# Editing a minibinder against pyridoxine/pyridoxamine 5'-phosphate oxidase

The target is pyridoxine/pyridoxamine 5'-phosphate oxidase from Bacteroidota, an enzyme that makes the active form of vitamin B6.

Target sequence, possibly one domain: MKNIADLRKEYTKGALEPNLLGDTPLPVFSSWFSQALESEVLEVNAMILSSVNALGRPSSRVVLLKDITENGIIFYTNYQSRKGLELESNPFVSVVFYWAELERQVRMEGQVRKVSEADSDAYFYSRPRISQAGAVVSNQSRVIPDRQALDDKMDTLMTDTSIKIQRPNHWGGYEIVVDRVEFWQGRPGRVHDRALYEKEDGAWIKSRLSP

Starting binder, 70 residues: QRRFRVDAELKRRIREVIAQAGHVNHDILRFKIKELIKEANKDNPDLYFVSNRELFEVLKEIGRERFDDD

Computed backbone of the complex, before any changes:
Amino acid sequence: MKNIADLRKEYTKGALEPNLLGDTPLPVFSSWFSQALESEVLEVNAMILSSVNALGRPSSRVVLLKDITENGIIFYTNYQSRKGLELESNPFVSVVFYWAELERQVRMEGQVRKVSEADSDAYFYSRPRISQAGAVVSNQSRVIPDRQALDDKMDTLMTDTSIKIQRPNHWGGYEIVVDRVEFWQGRPGRVHDRALYEKEDGAWIKSRLSP
Amino acid sequence: QRRFRVDAELKRRIREVIAQAGHVNHDILRFKIKELIKEANKDNPDLYFVSNRELFEVLKEIGRERFDDD
């Protein structure tokens, strides 16, 4: 069995040198994500998603990373939730991964686009029945008289397995197509390393940011 | 190329990852399985080609087996 504490120490010892990172950011992010998985970072796939509504006001919440693609990252949501409605009116987002155990952050910016219906189906039906039922129950009620009505609908779906649960039309995935990614590595002495990737005219430009 | 990408040996190793992981959420489990596939392919990148849809189907099948016992 690997010694996780030694792995964490090794990951936080090195300088973050932009010259030693790859030319594009998503393979670098995949590598950092793998290291976080290996180090048992708590809630490794949690990210703070910030969106901007039609009036220009930002809001944030935690969402869960579900996949890394060649263009960005994917999460799933109810398109008719408050978050979903905000993203429909303004697709620009930012996300932050914070891996405190490794003294690391990853910051991304980009625009959302809906994933295909086929991809949303594949993910939805891969989930346990209780999760599928939860997505249906929350989607069917906008005005709910009490918790008991939710509990009753859930019990019906879970008890009567002859009911085929279908993916709601407004439950699905967004891909965040990234155009700016920053890697942040904490160091002893408060001089932290920051590597920035920005997409310009279809090409990634790599630089080091001053703290 | 459309061939059998997930063979019995890969499924066996996936079940070992699931058994060792215990009560982790499905997202973390899925990412751990992706790491398993990457490691298995390090010397031969074409050894296992598993699409996201195929991975989801394998996880659905294995999850059905585990949940029916729980």

The binder's second and third helices lie against a site comprising a target helix bearing F33 and L37, a strand bearing K66 and D67, and another helix around Y123. Every structure and outcome here is predicted, not measured. Each round edits the current lead, initially the starting binder, and is compared with it.

## Round 1: F31L and F56L

Binder F31 rests against target F33, L37, L65, K66 and D67, and binder F56 against target A122, Y123 and S126. Is complex formation favoured or disfavoured when both become leucine?

Disfavoured, by prediction, with no reliable placement of the binder. Leucine stays hydrophobic but may cover less surface than a ring; either edit could be responsible.

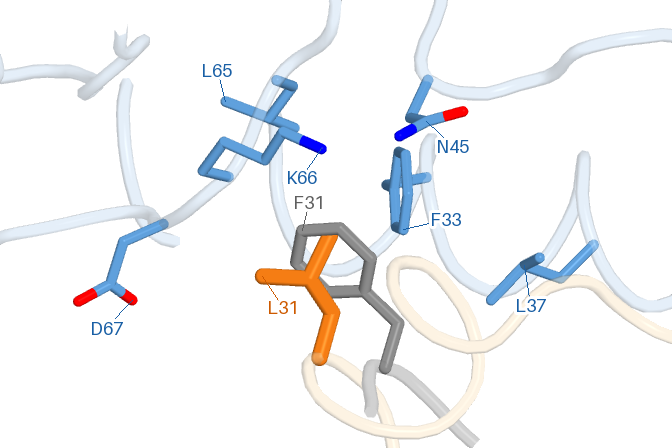
F31L near target F33, L37 and L65, with the old side chain gray, the new one orange and target residues blue. The close-ups each come from a single predicted structure, whose polar contacts are dashed; the discussion ignores those that don't recur across predictions.

## Round 2: F31D and K34P

Binder F31 fills its largely nonpolar patch, while binder K34 forms a salt bridge with target D67. In short, what effect on binding is expected?

Binding is expected to diminish, and the docking becomes uncertain. Aspartate probably puts charge against greasy residues, while proline removes the salt bridge and may kink the helix.

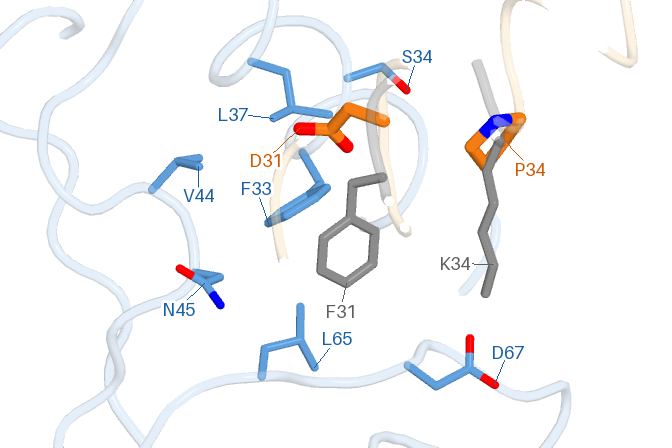
F31D and K34P laid onto the earlier pose, near target F33, L37 and D67.

## Round 3: R30V and N52Y

Binder R30 hydrogen-bonds to the backbone of target K66, and binder N52 to target D67. Are these edits a good or bad idea for binding?

Neither, really: predicted binding holds about steady, and the current lead stays. The binder shifts, V30 finds no lasting partner, and Y52 meets target Y123 while binder F56 leaves A122 and Y123. The new packing may offset the losses.

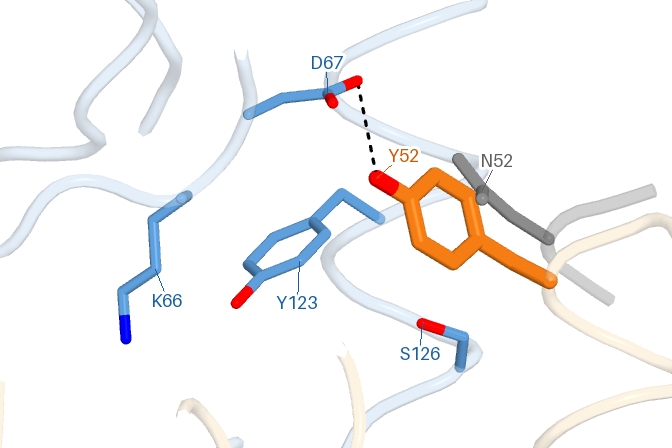
N52Y near target D67 and Y123, with the old binder laid onto the new pose.

## Round 4: H26A and F67L

Binder H26 only grazes target P128, and binder F67 has no consistent contact. Do these edits favour or disfavour the complex?

They favour it in the prediction, and both enter the current lead. Neither new residue holds a contact, so the interface does not explain the gain. Alanine and leucine both suit helices and might steady the binder.

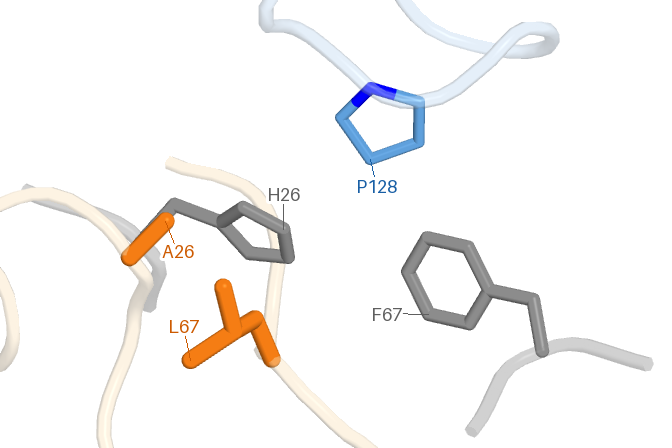
H26A and F67L, with target P128.

## Round 5: R30M and F56Q

Binder R30 bonds to the target K66 backbone, and binder F56 covers target A122, Y123 and S126. What should these edits do to binding?

They are expected to weaken it, leaving no dependable pose. Round 3 tolerates losing the arginine, so suspicion leans toward polar glutamine, though neither edit is isolated.

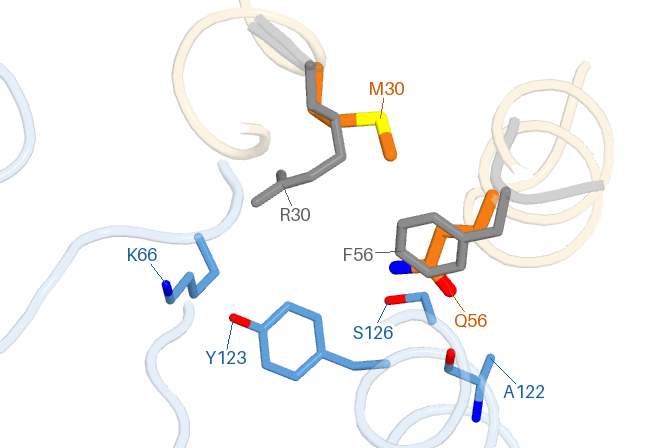
F56Q and R30M near target K66, A122, Y123 and S126.

## Round 6: K34S and F56A

Binder K34 pairs with target D67, and binder F56 leans on the target's Y123 helix. Is shrinking both a good idea or a bad one?

A bad one: predicted affinity drops sharply, and the placement is unclear. Serine cannot form the salt bridge and alanine offers little packing, so both helices may lose grip together.

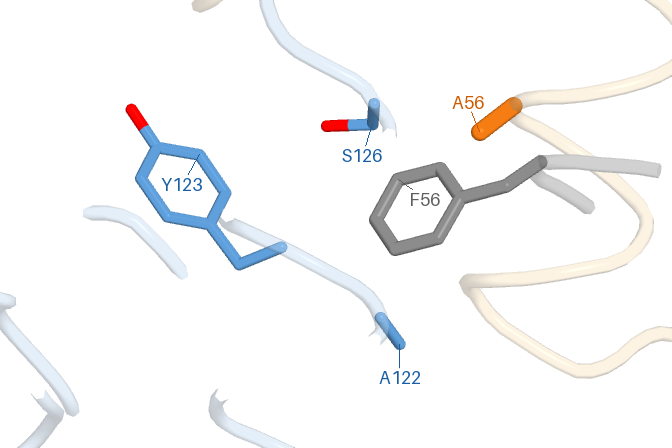
F56A near target A122, Y123 and S126.

## Round 7: R30K, F56P and D69M

Binder R30 reaches the target K66 backbone, F56 sits against target A122, Y123 and S126, and D69 has no regular partner. Is complex formation favoured or disfavoured?

The prediction disfavours it and gives no trustworthy arrangement. Lysine keeps the charge, so proline, which can disrupt the third helix, seems the likelier cause.

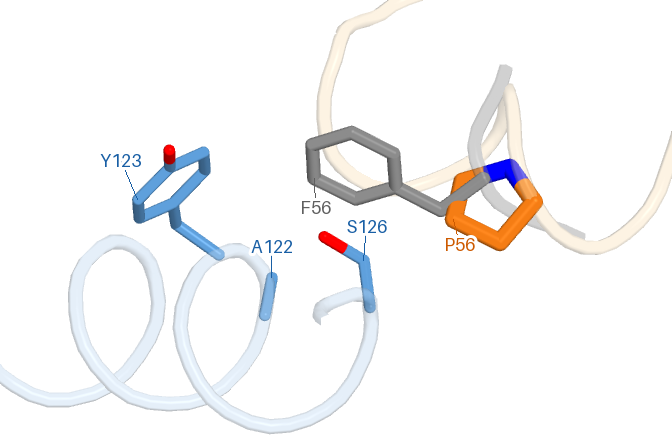
F56P beside target A122, Y123 and S126.

## Round 8: F31M and F56Y

Binder F31 nestles by target F33, L37 and L65, and binder F56 by target Y123. Briefly, how is binding expected to respond?

It is expected to diminish greatly, with no settled pose. Flexible methionine may replace a rigid ring poorly, though tyrosine's added hydroxyl could also matter.

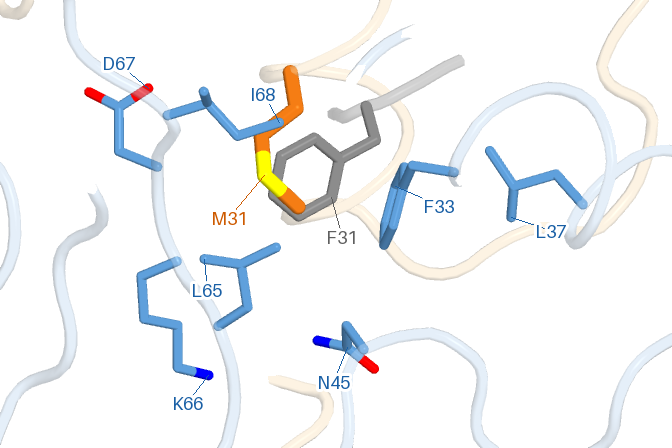
F31M near target F33, L37, L65 and K66.

## Round 9: I28V, F31D and F56Y

Binder I28 touches target L37, F31 lies between target F33 and the strand, and F56 meets target Y123. Good idea or bad for binding?

Bad: modelled affinity falls steeply, and the binder cannot be placed with confidence. Burying aspartate is a plausible cost, as in round 2, and the shorter valine may loosen contact with L37.

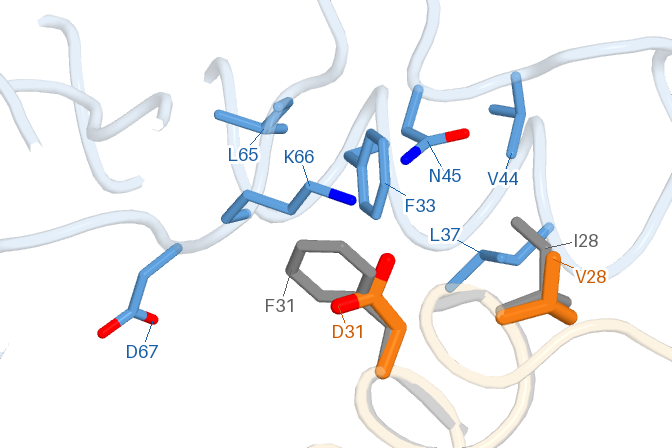
F31D and I28V laid onto the earlier pose, near target F33, L37 and L65.

## Round 10: D27Q and F56Y

Binder D27 hydrogen-bonds to target N45 and forms a salt bridge along target K66; binder F56 contacts target A122, Y123 and S126. Is the complex favoured or disfavoured?

It is strongly disfavoured in the prediction, and its geometry is uncertain. Neutral glutamine cannot keep the salt bridge, which may explain the fall, although F56Y is again present.

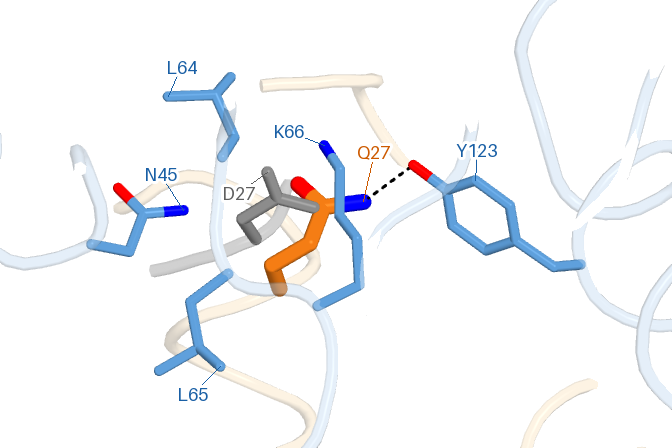
D27Q near target N45, K66 and Y123.

## Round 11: R30F and F56Y

Binder R30 donates a hydrogen bond to the target K66 backbone, and binder F56 lies along the target's Y123 helix. What is the expected effect on binding?

Binding is expected to improve, and both edits join the current lead. F30 packs against target D67, while Y56 retains A122, Y123 and S126. Tyrosine can therefore fit here, which points toward its companion edits in rounds 8 to 10, unless F30 is compensating for it.

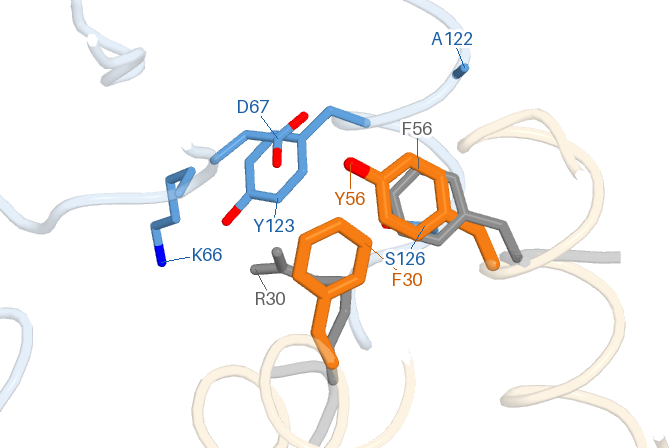
F56Y and R30F near target K66, D67, Y123 and S126.

## Round 12: F31Q and K38E

Binder F31 now contacts target F33, L65, K66 and D67, while binder K38 just brushes target S30. Is this pair a good or bad idea?

A bad idea, with a large predicted loss and no credible docking. Glutamine probably suits the nonpolar patch poorly, though the charge reversal at 38 may contribute.

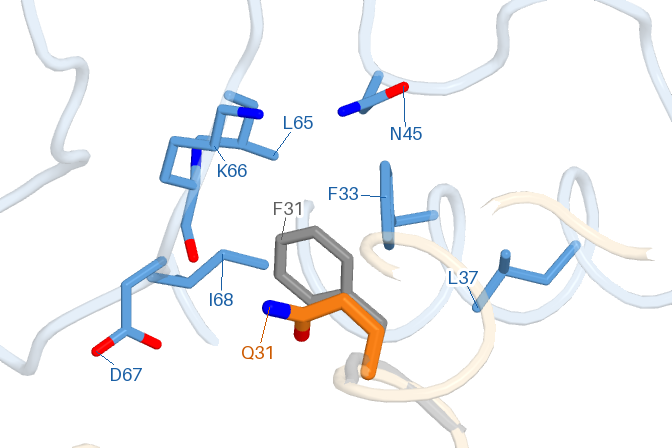
F31Q laid onto the earlier pose, near target F33, L65 and K66.

## Round 13: K34F and Y56W

Binder K34 holds its salt bridge to target D67, and binder Y56 covers target A122, Y123 and S126. Do larger rings here favour or disfavour the complex?

They heavily disfavour it, by prediction, and no pose is convincing. Phenylalanine likely leaves D67 without its charge partner, and tryptophan may crowd the target helix.

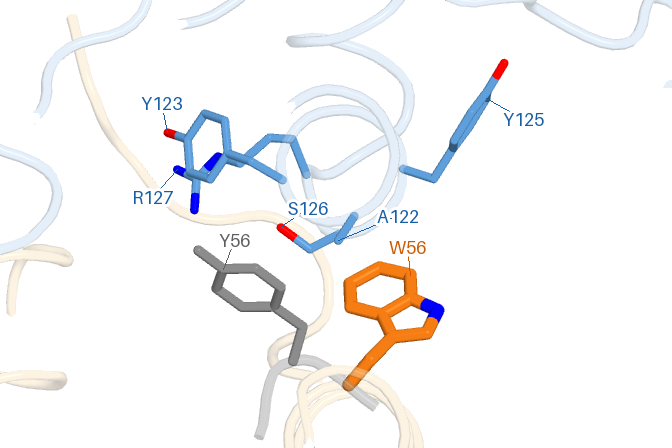
Y56W laid onto the earlier pose, near target A122, Y123 and S126.

## Round 14: E35F, K38I and Y56V

Binder E35 hydrogen-bonds to target S34, K38 skims target S30, and Y56 rests on target A122, Y123 and S126. How is binding expected to change?

It is expected to strengthen greatly, and all three edits pass into the current lead. F35 spreads across target S30, F33, S34 and L37, while I38 has no stable contact and V56 only grazes S126.

Elsewhere, binder D27 gains a hydrogen bond to target Y123, binder F30 moves from target D67 to S126, and binder K32 meets target L37. Binder N52 loses a hydrogen bond to D67. Broad packing by F35 is a plausible driver, though it is not tested alone. Evidently position 56 needs no ring in this setting.

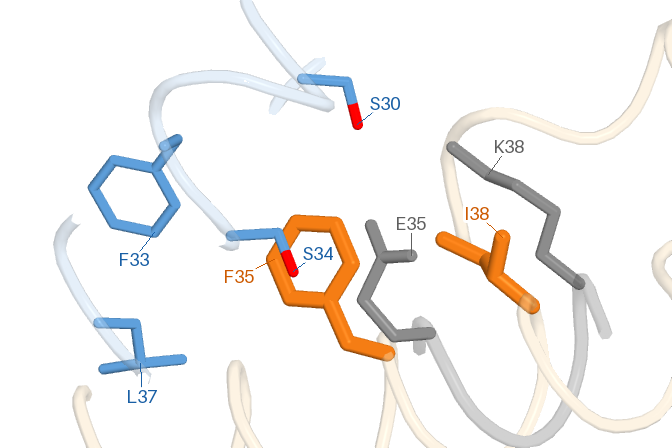
E35F and K38I near target S30, F33, S34 and L37.

## Round 15: A26G and F49Y

Binder A26 lightly touches target R127, and binder F49, in a loop, lies against target I68, T69 and E70. Good idea or bad for binding?

Neither: predicted binding is about level, so the current lead stays. G26 and Y49 keep the same partners, and binder Y48 gains a hydrogen bond to the target E70 backbone. The retained ring probably does much the same job.

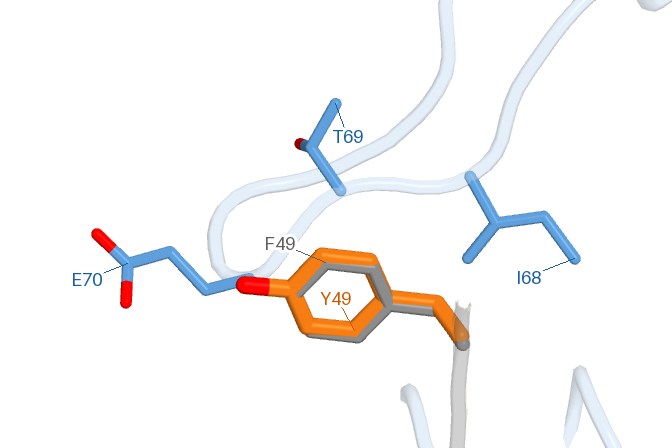
F49Y near target I68, T69 and E70.

## The resulting design

The best design comes from round 14. It carries H26A, R30F, E35F, K38I, F56V and F67L, and is predicted to bind far better than the start, with a confidently modelled interface.

Final sequence: QRRFRVDAELKRRIREVIAQAGHVNADILFFKIKFLIIEANKDNPDLYFVSNRELVEVLKEIGRERLDDD

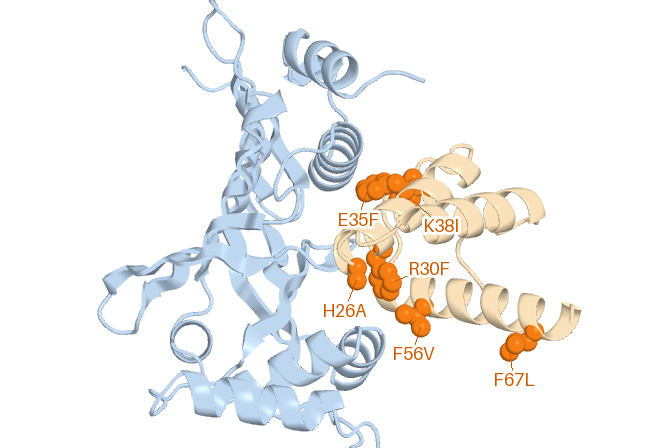
The final complex, with the target pale blue, the binder pale orange and side chains that differ from the start as orange spheres.

## What this target wants

The predictions favour hydrophobic packing around target F33 and L37, supplied by phenylalanines at binder 31 and 35 and flanked by I28 and K32. Binder F30 rests on target S126, Y48 on target L26, P27 and S30, and a ring at 49, phenylalanine or tyrosine, on target I68 to E70.

They also favour complementary charges: binder D27 with target K66 and R127, binder K34 with target D67, and binder R53 with target D119. Binder N52 adds hydrogen bonds along the strand, though a variant replacing it fares about as well.

Avoid replacing F31, neutralising D27 or K34, or putting proline in the contact helices. All such variants fare worse in prediction, although each carries other edits too. Position 56 depends on context: phenylalanine, tyrosine and valine each appear in a lead, and the best model makes little use of that contact.